# Nanobody substitutions against a YfhL family ferredoxin

The target is a YfhL family 4Fe-4S dicluster ferredoxin from Pseudomonadota.

Target sequence: MALIITDECINCDVCEPECPNDAISMGEEIYQIDPLKCTECVGHFDEPQCQQVCPVSCIPQDPQWRESREALHAKYLALQARRPESGAGDGGREQDGAAAHDPRPVSQAGR

The site spans target loop residues Ile10 to Val14, His44 to Glu47 and Pro55, and helical residues Glu16 to Glu18, Gln49, Gln52 and Val53. It mixes acidic side chains with small hydrophobic patches.

Starting nanobody: QVQLQESGGGLVQPGGSLRLSCSASGSTDGIIKEGWYRQALGKQRELVANINRRGHPYYIDSVKGRFTISRDNAKNMVYLQMNSLKPEDTAVYFCNALVREDPGYGYIDDYWGQGTQVTVSS

Backbone model:
Amino acid sequence: MALIITDECINCDVCEPECPNDAISMGEEIYQIDPLKCTECVGHFDEPQCQQVCPVSCIPQDPQWRESREALHAKYLALQARRPESGAGDGGREQDGAAAHDPRPVSQAGR
Amino acid sequence: QVQLQESGGGLVQPGGSLRLSCSASGSTDGIIKEGWYRQALGKQRELVANINRRGHPYYIDSVKGRFTISRDNAKNMVYLQMNSLKPEDTAVYFCNALVREDPGYGYIDDYWGQGTQVTVSS
Repeated sequence: MALIITDECINCDVCEPECPNDAISMGEEIYQIDPLKCTECVGHFDEPQCQQVCPVSCIPQDPQWRESREALHAKYLALQARRPESGAGDGGREQDGAAAHDPRPVSQAGR
Repeated sequence: QVQLQESGGGLVQPGGSLRLSCSASGSTDGIIKEGWYRQALGKQRELVANINRRGHPYYIDSVKGRFTISRDNAKNMVYLQMNSLKPEDTAVYFCNALVREDPGYGYIDDYWGQGTQVTVSS
């Protein structure tokens, strides 16, 4: 499901740089997420990045924008087709591309 | 893994200044956010200041205009310049970093320093 920023937002701008789809921007009073661009990071990461960095935990799933993981992945592919250079996200080139997938499973610490 | 080491705490009179430093070592390439938290006796740990990946600072209202967070990427150092200190600023100050450990998975862990005591008293 797309994520939403709630009114507990303190406007710290920690979440915006971490969105791989550039879905986060400053709204009228608080930051906002564009649900047409939000994939919950499906395609880029296993975990939503904005949720993990928010110091006040104000970024839950939006109950009015439900999407299956299959739909989120299709949205990811559609966004990649419109902006192919932005889809890499990790800054990798040939050598990074050759090791693009990290074979490690869950890290030792886990989150 | 990232190790954080604070320094610069101490005893100071009201109106005085201190500069806290936080040195980061280890696998620092994955650091995405750094900040300072504080914990006063009998209270919960609270955010004081953050600096995001682009260098944009944030401060809680009670320290705006008195505290400045800054980062030196070449030295892997984060600083908190604390001016016009008040008794209410007395606390243990903790350096914090959020680190993206595995780029393909996007797991983010917090790391904390051991804390440095700041005491503001006459």

All structures and binding outcomes here are computed, not measured. Numbering runs sequentially along each chain, without an antibody scheme, and residues belong to the binder unless assigned to the target. Each variant is built on and compared with the reference, the best design so far.

## Y58W+R100N+D110S

Tyr58 packs on target Ile10 and Cys12. Arg100 forms a salt bridge with target Glu18 and contacts target Phe45 and Gln49, while Asp110 has no steady partner. Following these substitutions, the predicted complex is far less stable. No reliable pose emerges. Losing the arginine's charge and reach is a plausible cause.

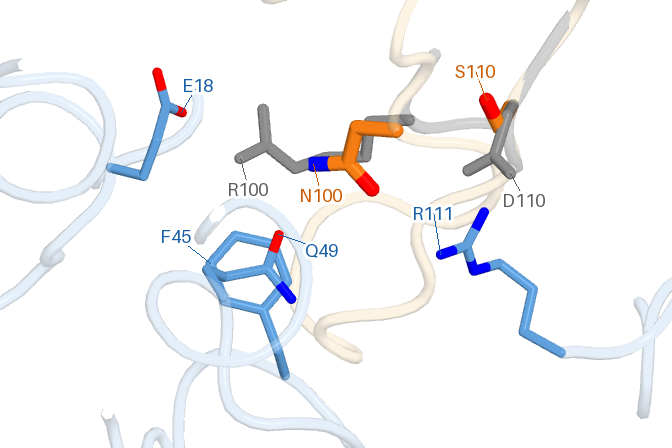
R100N+D110S overlaid on the reference pose near target Glu18, Phe45 and Gln49, with old side chains gray, new ones orange and target residues blue. The close-ups each come from a single predicted structure, whose polar contacts are dashed; the description keeps to bonds found in a majority of the models.

## Y105F+Y107N+D110R

In CDR3, Tyr105 hydrogen-bonds backbone to backbone with target Asp46, Tyr107 lies against target Glu47, and Asp110 lacks a lasting contact. The modeling suggests that this variant greatly loosens binding. Its placement is uncertain, leaving the cause unresolved.

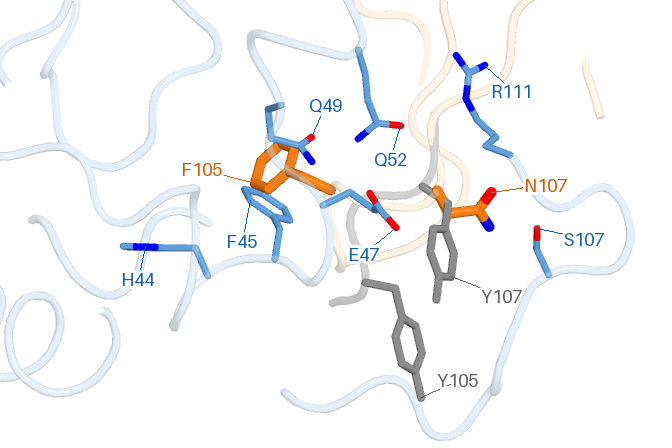
Y105F+Y107N overlaid on the reference pose near target Phe45, Glu47 and Gln52.

## N52Y+G106T+I108S

Asn52 bonds to the backbone of target Asp13 and packs on target Val14. The Gly106 backbone bonds to target Gln49 and Gln52, and Ile108 also holds that Gln52. As a result of these changes, predicted affinity falls sharply. No dependable pose forms, perhaps because tyrosine and threonine crowd close polar contacts.

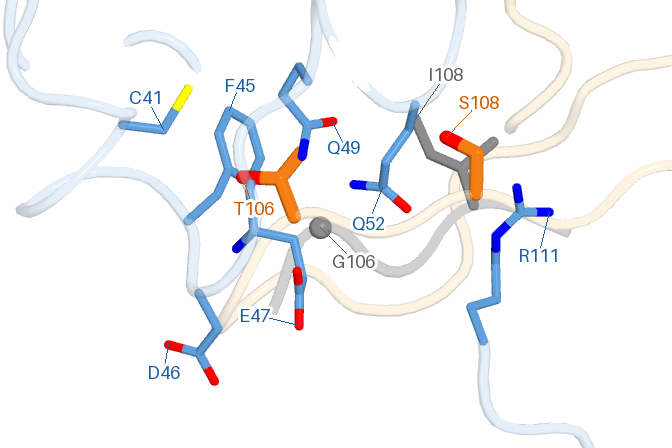
G106T+I108S overlaid on the reference pose near target Phe45, Gln49 and Gln52.

## I32F+P103I

Ile32 in CDR1 rests on target Glu18, and Pro103 grazes target His44 and Phe45. Following the pair, the modeled complex is much less stable. The binder has no clear placement. Added bulk or the loss of proline's loop restraint could be responsible.

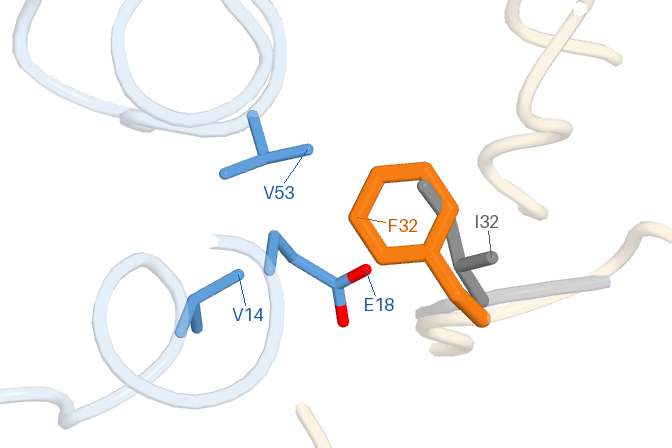
I32F overlaid on the reference pose near target Val14, Glu18 and Val53.

## G104Y+D109P

Gly104 skims target His44 to Asp46, and Asp109 has no steady partner. The modeled complex suggests that binding is essentially unchanged, so the reference stays. Neither new side chain gains a contact, which probably explains the tolerance. Ile108 picks up target Val53 while Tyr107 releases target Glu47.

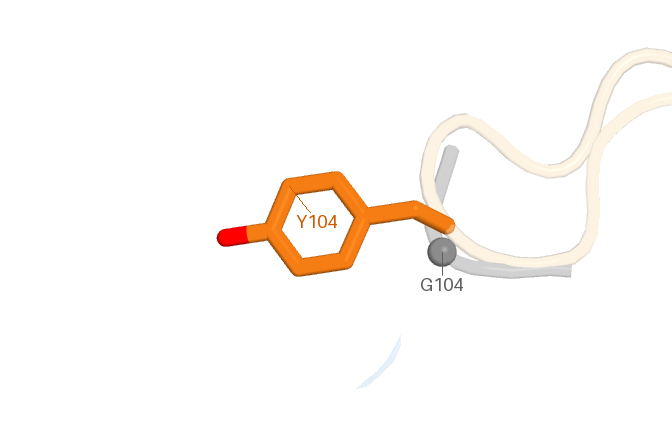
G104Y, with no target residue close enough to be drawn.

## R53Q+L98F+Y105V

Arg53 in CDR2 bonds to the backbone of target Pro17, and both packs and forms a salt bridge with target Glu18. Leu98 sits on target Val53, and Tyr105 meets the backbone of target Asp46. With these substitutions, predicted affinity drops steeply. The pose is unresolved, and neutralizing Arg53 is one likely contributor.

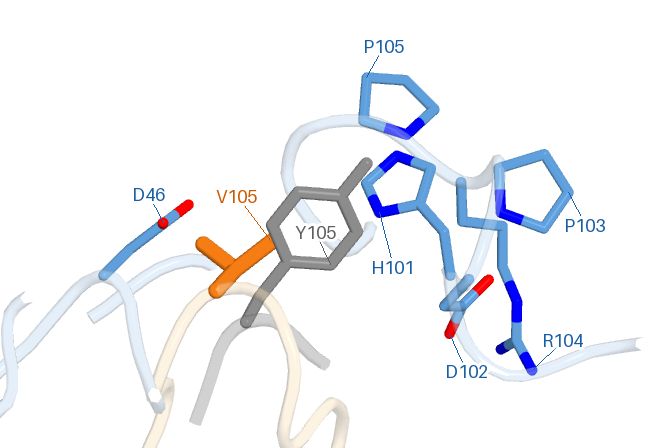
Y105V overlaid on the reference pose near target Asp46 and His101 to Pro105.

## K33L+L98F+Y107G

Lys33, Leu98 and Tyr107 pack on target Val14, Val53 and Glu47, respectively. Following their replacement, the predicted complex is far less stable. Again no trustworthy pose appears. L98F is shared with the previous variant, hinting that a rigid ring fits poorly against target Val53.

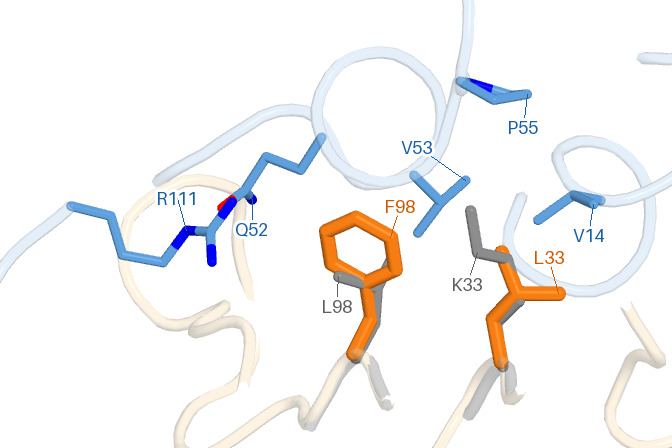
K33L+L98F overlaid on the reference pose near target Val14, Val53 and Pro55.

## R53Y+R54M+Y58V

Arg53 and Arg54 form salt bridges with target Glu18 and Glu16, and Tyr58 covers target Ile10 and Cys12. The model suggests that this set loosens binding severely. It finds no convincing pose, plausibly because CDR2 loses both positive charge and aromatic surface.

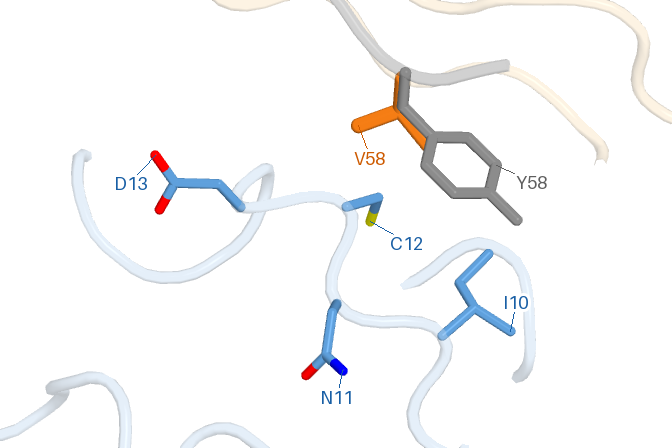
Y58V overlaid on the reference pose near target Ile10 to Asp13.

## N50Y+D102Y+D109W

Asn50 brushes target Val14 and Pro55, while Asp102 and Asp109 make no consistent contact. As a result of these aromatic substitutions, predicted affinity decreases. The pose is uncertain, and the few original contacts do not explain the decline.

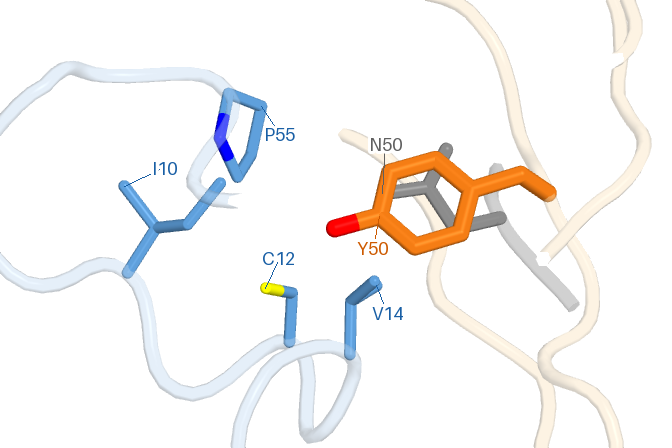
N50Y near target Ile10, Cys12, Val14 and Pro55.

## K33V+Y58W+Y105S

Lys33 packs on target Val14, Tyr58 packs on target Ile10 and Cys12, and Tyr105 bonds to the backbone of target Asp46. Following these substitutions, the predicted complex is far more stable, and this variant becomes the reference.

Val33 keeps target Val14, a natural hydrophobic partner. Trp58 preserves the packing and adds a hydrogen bond to the backbone of target Ile10, which its indole NH could donate. Ser105 packs on target Asp46 and bonds backbone to backbone with both that residue and target Glu47, perhaps because a smaller side chain lets the loop approach.

Framework Leu47 gains target Pro55, while Ile32 loses target Glu18, His56 its bond to target Asp13, and Arg100 target Phe45. No single substitution can be credited, but Y58W appearing here suggests that its earlier companions, R100N+D110S, were the liability.

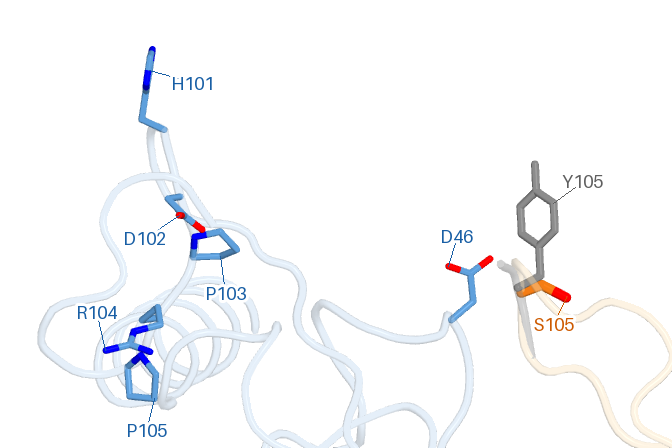
Y105S near target Asp46 and His101 to Pro105.

## N52S+G104Y+S105G

Asn52 now bonds to target Asp13 at both backbone and side chain, Gly104 skims target His44 to Asp46, and Ser105 holds target Asp46 and Glu47. The modeled complex suggests that these changes loosen binding. Ser52 keeps target Asp13 and Val14 but loses the backbone bond, and Gly105 retains only its bond to target Asp46. Tyr104 stays peripheral, so the shortened side chains are the likelier cause.

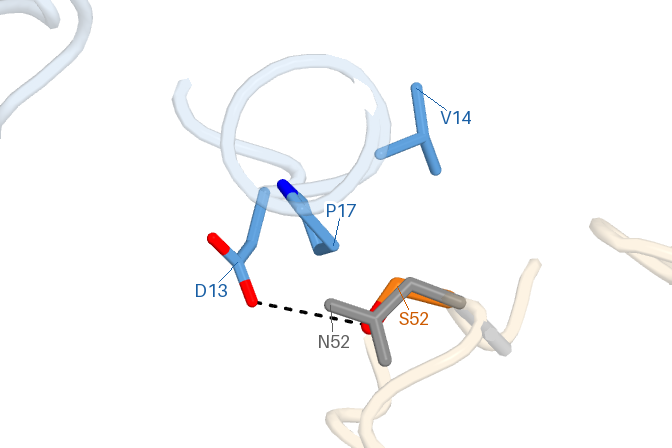
N52S near target Asp13, Val14 and Pro17.

## H56S+Y107R

His56 only grazes target Asp13, and Tyr107 only grazes target Gln52. As a result of the pair, predicted affinity increases, and both substitutions join the reference. Ser56 has no steady contact, and Arg107 lies loosely by target Glu47 and Gln52. Direct contacts do not explain the gain, though positive charge may suit this acidic surface at longer range.

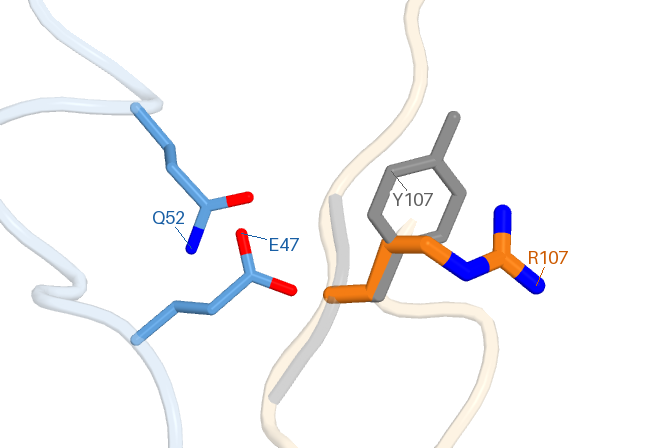
Y107R near target Glu47 and Gln52.

## R53S+G106Y

Arg53 engages target Pro17 and Glu18, and the Gly106 backbone bonds to target Gln49 and Gln52. Following these substitutions, the modeled complex is much less stable. Ser53 keeps only a hydrogen bond to target Glu18. Tyr106 gains target Phe45 but loses target Gln52, while Ile108 gains packing on target Gln49 and Ser105 loses packing on target Asp46. The new packing apparently cannot replace the salt bridge and backbone bonds.

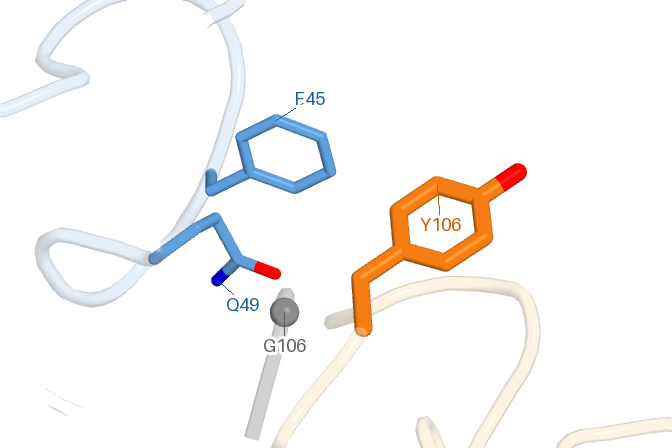
G106Y near target Phe45 and Gln49.

## R53K+L98F+G104P

Arg53 holds target Pro17 and Glu18, Leu98 covers target Val53, and Gly104 sits lightly by target His44 to Asp46. The modeling suggests that this variant greatly weakens binding. No credible pose results, even with the charge at 53 kept. Lysine's different geometry, the phenylalanine ring or proline's rigidity could each matter.

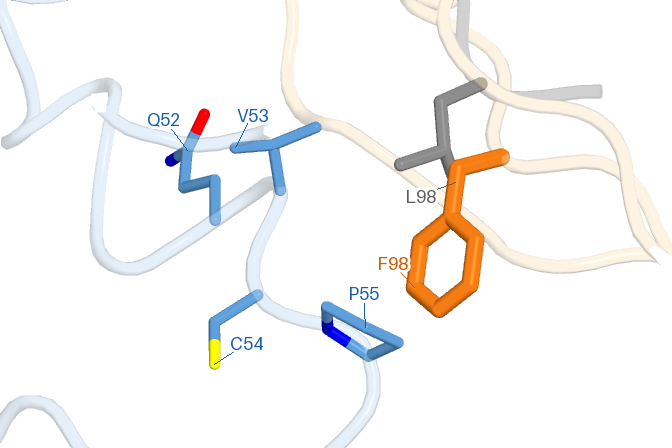
L98F near target Gln52 to Pro55.

## W58K+G104P+R107Y

Trp58 engages target Ile10 and Cys12, while Gly104 and Arg107 only skirt the target. As a result of these changes, predicted affinity falls markedly. The placement is unreliable. Lysine cannot supply the indole's flat surface, although the recurring G104P and the return to Tyr107 may also contribute.

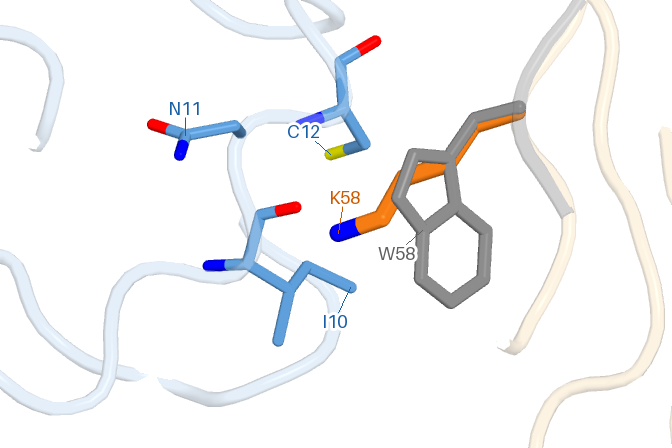
W58K overlaid on the reference pose near target Ile10, Asn11 and Cys12.

## S105N+I108K

Ser105 bonds to and packs on target Asp46, and Ile108 does the same with target Gln52. Following the pair, the predicted complex is far less stable. Asn105 keeps its contacts. Lys108 retains the backbone bond and reaches target Gln49 and Val53, but the pose shifts. Arg53 loses its bond to target Pro17 and its packing on target Glu18, and Arg100 loses target Gln49, losses that probably outweigh the local gains.

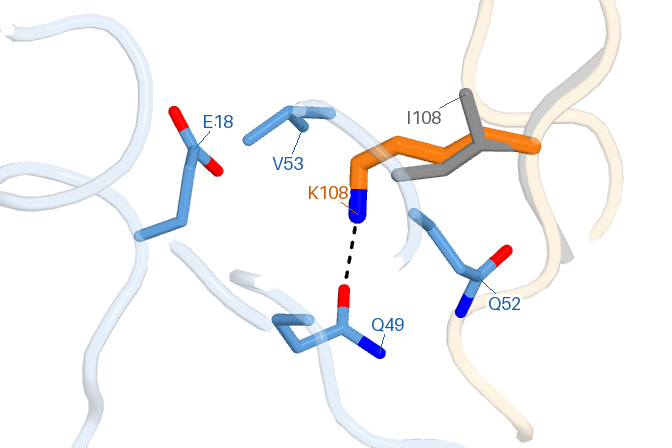
I108K near target Glu18, Gln49, Gln52 and Val53, with the old binder laid onto the new pose.

## V33A+R54M+I108V

Val33 packs on target Val14, Arg54 pairs with target Glu16 and packs on target Pro17, and Ile108 holds target Gln52. The modeled complex suggests that these substitutions greatly loosen binding. Ala33 hardly reaches target Val14, and Met54 keeps the packing without the salt bridge, both likely costs. Val108 adds target Val53 and Asn52 packs on target Asp13, but Gly106 loses its bond to target Gln52.

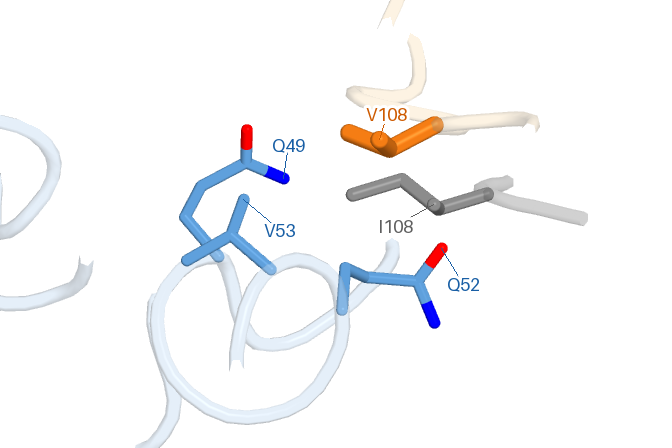
I108V near target Gln49, Gln52 and Val53.

## The final design

The best design carries K33V+H56S+Y58W+Y105S+Y107R. It is predicted to bind far better than the start, with moderate confidence in the interface.

Final sequence: QVQLQESGGGLVQPGGSLRLSCSASGSTDGIIVEGWYRQALGKQRELVANINRRGSPWYIDSVKGRFTISRDNAKNMVYLQMNSLKPEDTAVYFCNALVREDPGSGRIDDYWGQGTQVTVSS

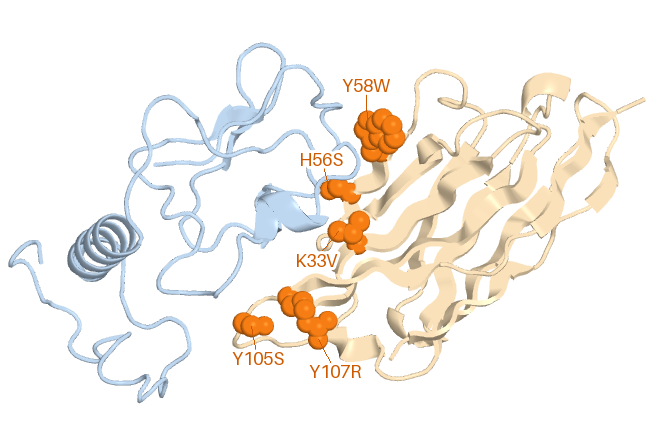
The final complex, with the target pale blue, the binder pale orange and side chains that differ from the start as orange spheres.

## What the target wants

The predictions favor arginines at 53, 54 and 100, facing target Glu16 and Glu18. Hydrophobic contacts flank them: Trp58 on target Ile10 and Cys12, Val33 on target Val14, Leu98 on target Val53, and Leu47 on target Pro55. Asn52 supplies an amide that reaches the backbone of target Asp13.

In CDR3, the models favor small Ser105 and Gly106, followed by Ile108, placing backbone hydrogen bonds against target Asp46, Gln49 and Gln52. Ser56 and Arg107 help as a pair, without firm contacts.

The predictions argue against replacing the salt-bridging arginines, shrinking 33 to alanine, enlarging 106, or introducing Phe98, Pro104 or Lys108. Each of these was tried only alongside other substitutions, so the individual assignments remain inferences.